# Mutating a minibinder against a DinB superfamily protein

The target is a DinB superfamily protein, or possibly one domain of it, from a Chloroflexota bacterium. Its site is a mostly helical surface where nonpolar side chains lie among charged ones.

Target sequence: MSGPDQDERDRVRSYLLSQAEKYGWLELWPRIVEGRLAFLEAIRGVGEPQGDFRPDEGAWTIREIAHHVLLGSRAVAVTIERLGVGEPADQVHWADPAHAPAVESLAELRHEILADSVAFSNLATRFPDNVSLEPTAPHDMFGQLHCRGWFMFQRVHDQDHARQVQAIKDAPGYPA

Starting binder, 64 residues: MSDEEKIKELKKLAKKLVKFMKDFANDDDDDLNEELKEEYLEEYEEMYKSIMSMIKFYKKKLKK

Backbone model:
């Protein structure tokens, strides 16, 4: 499955920037929490056999998705921290199963995601609303994002992967 | 978004978080023992406290 086309990428970029520039950290914070809760709910109760189910060749498993979300969240948090203090940040390199295989069980990853969710949401209190938005870091699909744009991005990422997990649960052959 | 709307959205989120914590506490997850469940509930209880603090802040702001 190919990623979003250029029109969709432009629409997402426009959404991220418009929301991140219109609203301050604490106004965005509830949306970030809601997005993460959607992901946590999607993986709640998923057993290890279910977590290792691959719906078709080339698709990710739920465990692989959880690993990607965890590592992505950590990378986004580092990016926000650097941009928020005016430092440059490199392009985020997203974990995928071929380059960063998950060695943790789904249960271990869920534990780490639960802890990460609290740490990530606390970024809402790290910087004032008038923090400079001039520093940016590149997103390979959505272009240059400033620190608050990356914060809002996390909601989109969590929700997208929650939907991906649900699609796996609905796929033919998903173990009961 | 007005301060009244922020309070309403925060109250909705608080309800979602309470539901999440109740479901998690009752979840029959063989991979999480009771000690780990308590640790996670404490983390999310801190998030709940933060939401309630934000609601309190905006309620005070409206009374000015």

The binder's two helices initially cover target residues including W29, P30, L37 and L114, while its connecting loop reaches target A107 and R110. However plausible they seem, all structures and outcomes here are computed, not measured.

## D27E

Q: Binder loop residue D27 only grazes target R44 and G45. What does a longer acid do?

A: Predicted binding is improved, and the mutation is kept. Glutamate rests against R44 and forms a salt bridge with target R110, probably thanks to its extra reach.

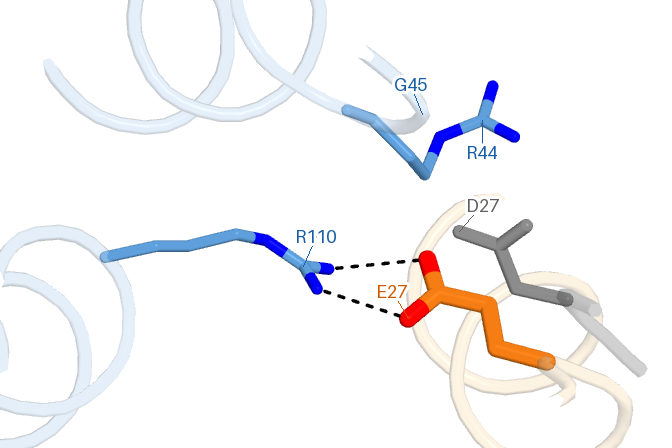
D27E with target R44, G45 and R110; the old side chain is gray, the new one orange and the target residues blue. In every panel, a dashed line is a polar contact in that particular model; the text follows the consensus of the predictions, so the two can differ.

## D31Q

Q: Binder loop residue D31 touches target A107 and lies near the like-charged target E48. What if it loses its charge?

A: The predicted effect is negative, so D31 stays. Glutamine keeps the A107 contact and removes an apparent repulsion, leaving the result unexplained.

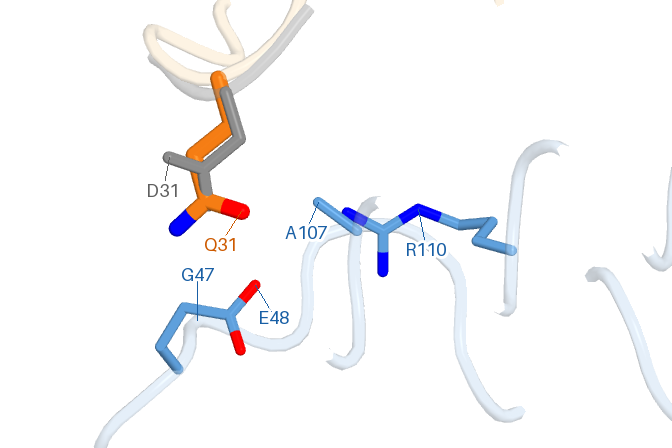
D31Q near target E48 and A107, with the old binder superimposed on the new pose.

## F24H

Q: In the binder's first helix, F24 lies against target R110 and L114. How does histidine compare?

A: The variant is predicted to bind far worse and is dropped. No reliable pose emerges, so the cause is uncertain; histidine may fit poorly among these neighbours.

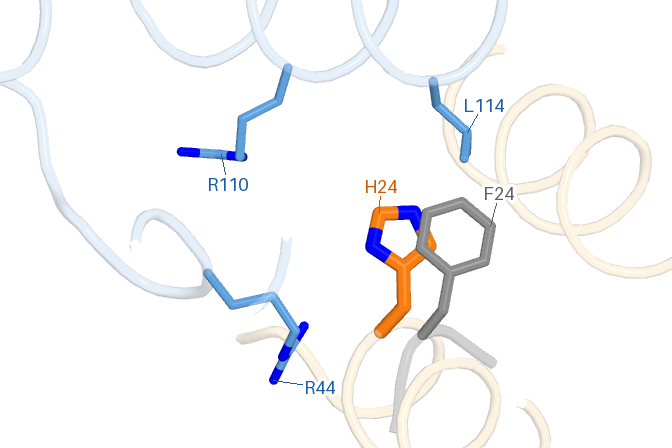
F24H with target R44, R110 and L114.

## E27Y

Q: Binder loop residue E27 contacts target R44 and pairs with target R110. What happens with tyrosine?

A: Predicted affinity is much lower, and glutamate stays. The binder cannot be placed with confidence, plausibly because tyrosine cannot supply the salt bridge.

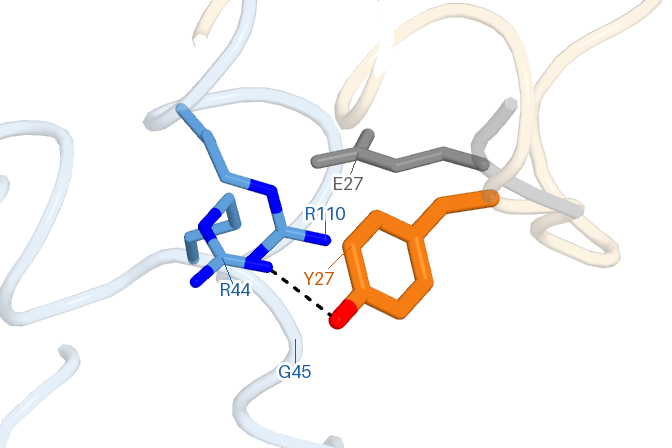
E27Y with target R44, G45 and R110.

## L10I

Q: Binder L10, in the first helix, touches target P30. What follows from moving its branch point?

A: The mutation is predicted to be beneficial and is carried forward. Isoleucine meets target W29 instead, and the pose shifts. Binder L13 trades target V33 for W29, and binder K16 trades its salt bridge with target E34 for contact with target L37. The gain may reflect this wider resettling.

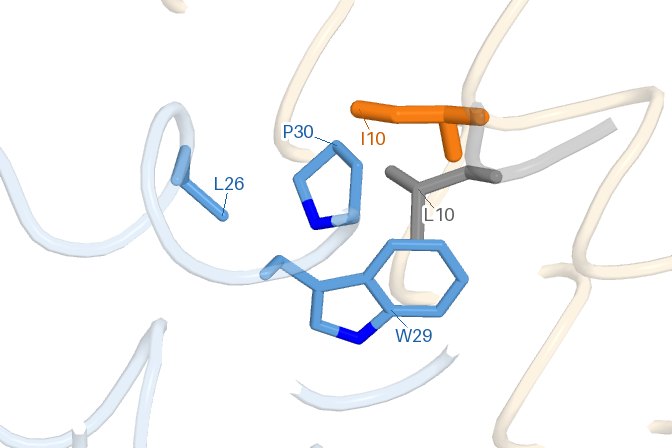
L10I with target L26, W29 and P30, the old binder superimposed on the new pose.

## D28E

Q: Binder loop residue D28 touches target A107 and forms a salt bridge with target R110. What does lengthening this acid do?

A: Predicted binding is reduced, so D28 remains. Glutamate finds no lasting partner, and binder E27 loses a hydrogen bond to the backbone of target G45. The shorter acid seems to suit the local geometry.

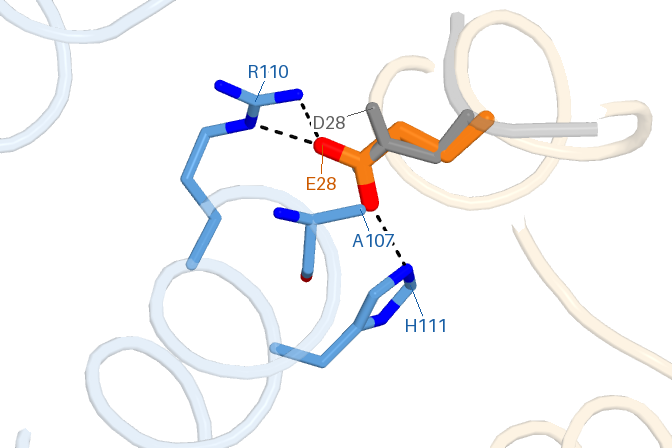
D28E with target A107, R110 and H111.

## Y40N

Q: In the binder's second helix, Y40 leans on target H111. How does a small amide fare?

A: The predicted effect is strongly negative, and the mutation is discarded. Asparagine still touches H111 and even hydrogen-bonds to it, which apparently cannot replace a large nonpolar surface.

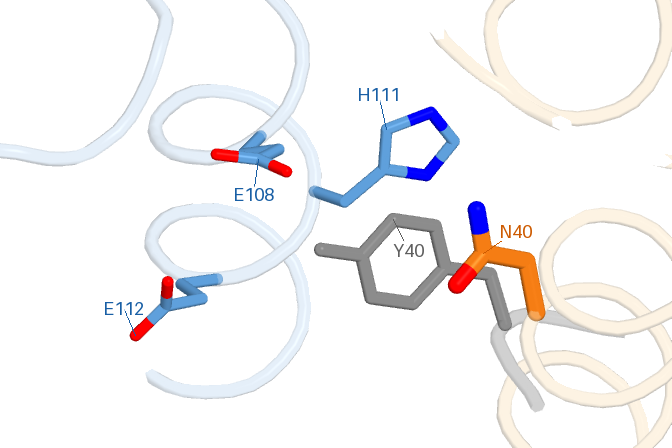
Y40N with target E108, H111 and E112.

## K16L, L32I and Y40T

Q: Binder K16 (first helix), L32 (loop) and Y40 (second helix) touch target L37, A107 and H111, respectively. What if all three change?

A: Together they are predicted to be highly deleterious, and none is kept. There is no trustworthy pose to inspect. Shrinking Y40 is a suspect, given Y40N, but its share cannot be separated.

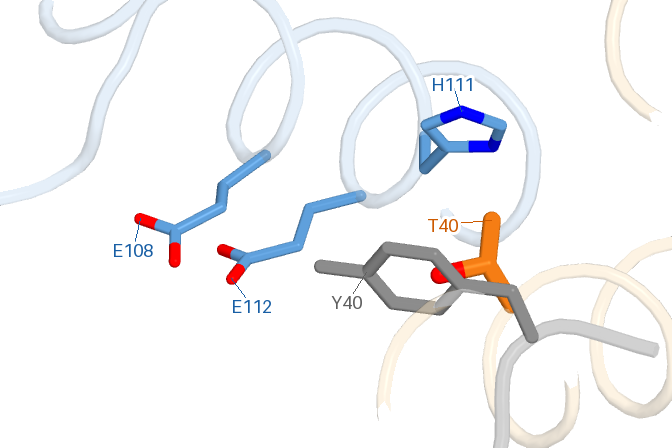
Y40T near target H111, with the variant superimposed on the earlier design's pose.

## D23M

Q: Binder D23, in the first helix, now forms a salt bridge with target R44. What does uncharged methionine do?

A: Predicted affinity is higher, making this the best design so far. Methionine lies against R44 without the salt bridge, perhaps favoring arginine's nonpolar stem. Elsewhere, binder E27 loses its hydrogen bond to target G45, while binder D31 escapes the like charge of target E48.

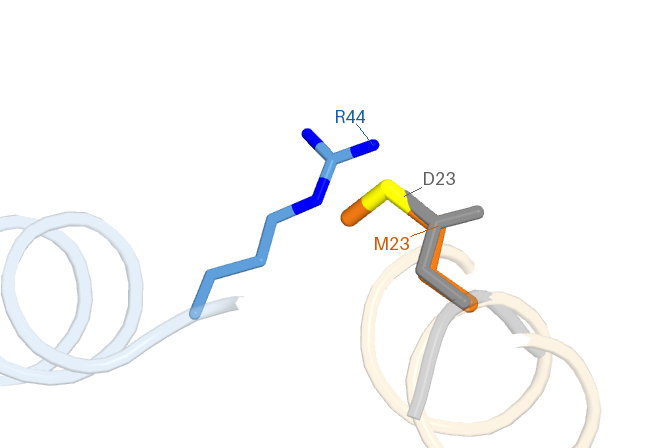
D23M with target R44.

## L13I, D28W and M47W

Q: Binder L13 (first helix) touches target W29, P30 and E34; binder D28 (loop) pairs with target R110; binder M47 (second helix) covers target L114, A115 and V118. How do an isoleucine and two tryptophans fare?

A: Predicted binding is sharply reduced, and the variant is set aside. Isoleucine adds target V33 and both tryptophans reach target H111, but D28's salt bridge disappears, as does binder F20's contact with L114. The added bulk may disturb the fit.

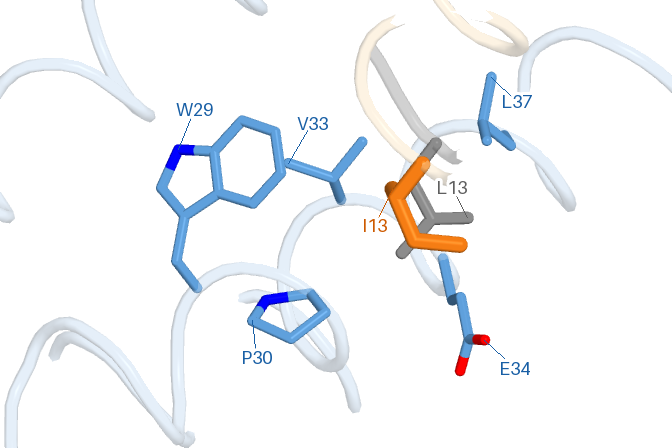
L13I with target W29, P30, V33 and E34.

## D31Y, Y40K, F57N and Y58E

Q: Binder loop residue D31 brushes target A107. In the binder's second helix, Y40 meets target H111, F57 target L26 and T125, and Y58 target L26 and W29. What does replacing all four do?

A: This variant is predicted to bind much worse and is dropped. Tyrosine contacts A107 and glutamate contacts L26 and T125, but lysine hardly reaches the target and asparagine has no stable contact. Exchanging three aromatic rings for polar groups probably costs packing.

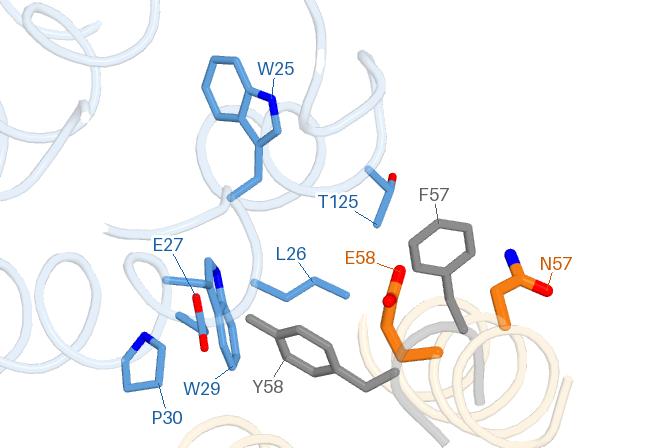
Y58E and F57N with target L26, W29 and T125.

## I10L, Y40M, E43V and M54L

Q: Binder I10, in the first helix, touches target W29. In the binder's second helix, Y40 meets target H111, E43 grazes target A115, and M54 contacts target W29 and N122. What is the combined effect?

A: The predicted effect is positive, and all four are kept. The pose shifts: binder M40 spans target R110, H111 and L114, valine reaches L114, and both leucines touch W29. Binder M1 also gains target Y23 and E27. Nonpolar coverage of L114 may help, though no single mutation can be credited.

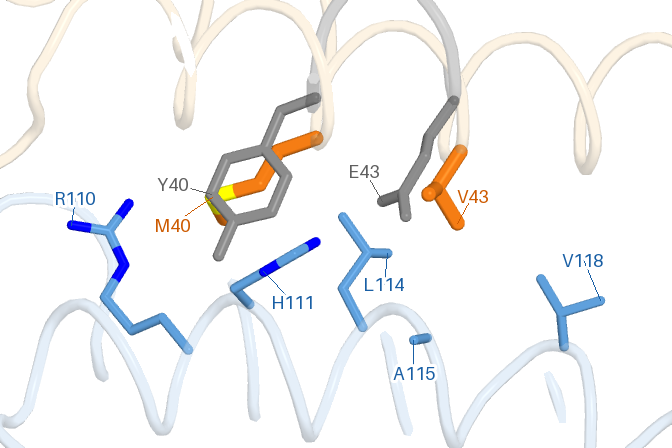
Y40M and E43V with target R110, H111, L114 and A115, the old binder superimposed on the new pose.

## Y44W

Q: Binder Y44, in the second helix, sits against target L114. What does a larger ring do?

A: Predicted affinity is far lower, so tyrosine stays. No dependable pose is found; tryptophan may be too bulky here.

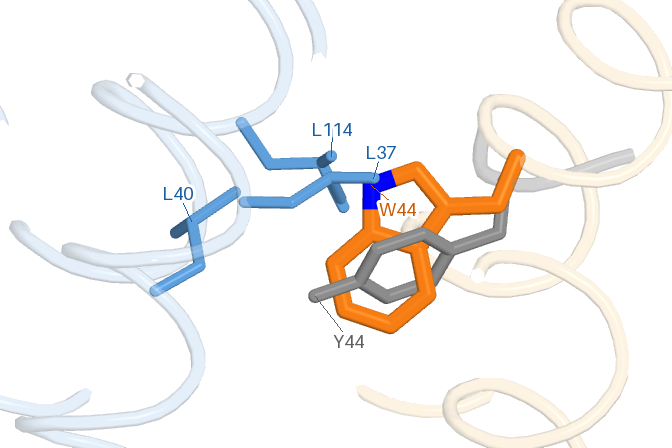
Y44W with target L37, L40 and L114, the variant superimposed on the earlier design's pose.

## F20S, F24T and I51A

Q: In the binder's first helix, F20 contacts target L40 and E41, while F24 now only skims target R44 and R110. Binder I51, in the second helix, touches target W29. What if all three shrink?

A: The set is predicted to be beneficial and is carried forward. Serine hydrogen-bonds to E41 and, through its backbone, to R44. Threonine also bonds to R44, and alanine still touches W29. These bonds may outweigh the lost salt bridge between binder D29 and target R110, though the mutations are not tested separately.

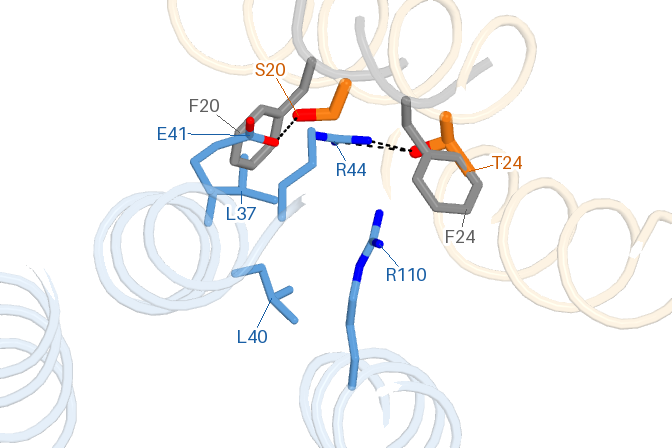
F20S and F24T with target L40, E41, R44 and R110.

## S50G

Q: Binder S50, in the second helix, rests on target W29. What does removing its side chain do?

A: Predicted binding is essentially unchanged, and serine stays. Glycine scarcely reaches W29, while binder K6 gains a salt bridge with target E27. The two changes may offset each other, or both be minor.

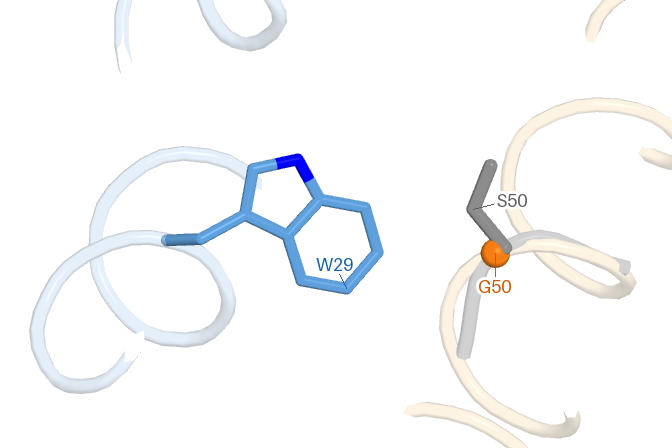
S50G with target W29.

## L36F, V43A, E46Q and A51E

Q: Along the binder's second helix, L36 touches target A107 and H111, V43 target L114 and A115, E46 target V118, and A51 target W29. How do these replacements fare?

A: They are predicted to be strongly deleterious, and none is adopted. Without a credible pose, less packing at L114 and a charge against W29 are only possible causes.

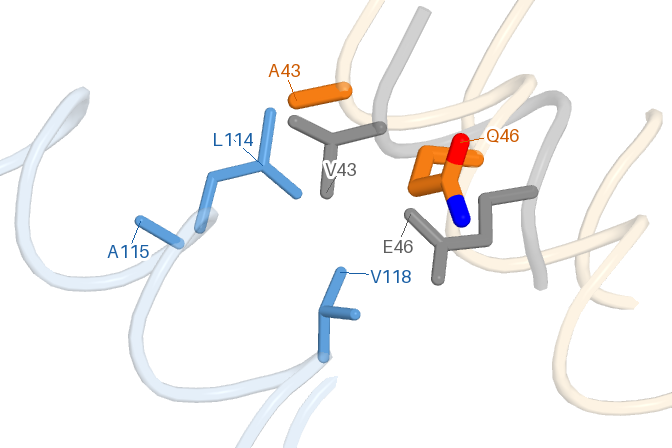
V43A and E46Q with target L114, A115 and V118.

## E38Q

Q: Binder E38, in the second helix, has no persistent target contact. What does neutralizing it do?

A: The mutation is predicted to be neutral and is not kept. Glutamine also lacks a steady partner, which probably explains the indifference.

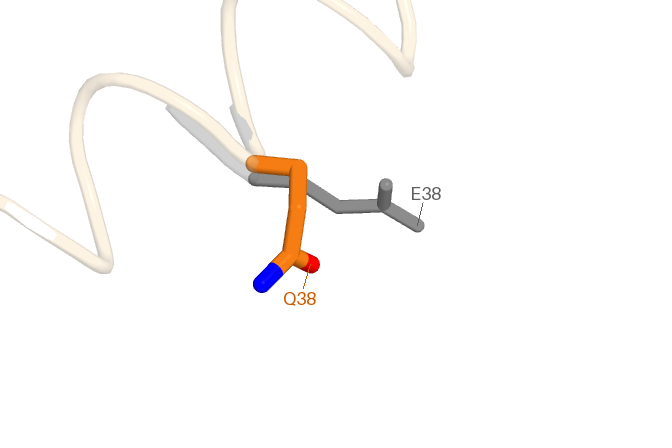
E38Q, with no target residue near enough to draw.

## What the target wants

The best design overall is the variant that adds F20S, F24T and I51A, and it also carries D23M, D27E, Y40M, E43V and M54L. It is predicted to bind far better than the start, with a confidently modelled interface.

Final sequence: MSDEEKIKELKKLAKKLVKSMKMTANEDDDDLNEELKEEMLEVYEEMYKSAMSLIKFYKKKLKK

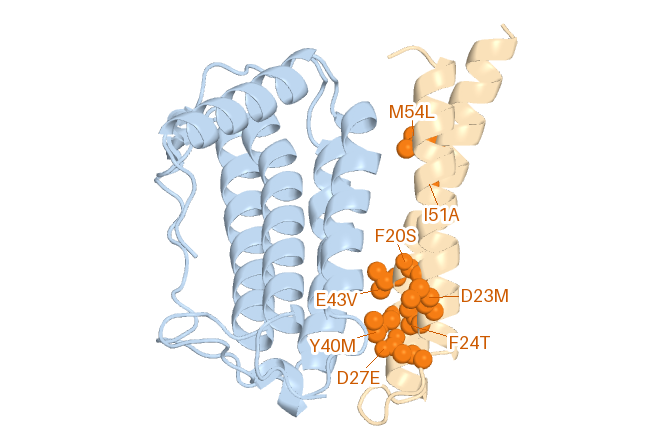
The final complex, with the target pale blue, the binder pale orange and side chains that differ from the start as orange spheres.

The predictions favor a largely nonpolar core. Binder L10, L13, A51 and L54 gather around target W29, while binder L17, M40, V43, Y44 and M47 cover the surface formed by target L37, H111, L114 and V118. At the charged patch of target E41, R44 and R110, they favor glutamate at binder position 27 and methionine at 23, with small hydrogen-bonding residues at 20 and 24. Several of these choices are supported only in combination.

They disfavor, on the binder, histidine at 24, tyrosine at 27, a longer acid at 28, glutamine at 31, a small polar residue at 40 and tryptophan at 44. An added hydrogen bond or a removed repulsion does not by itself ensure better predicted binding.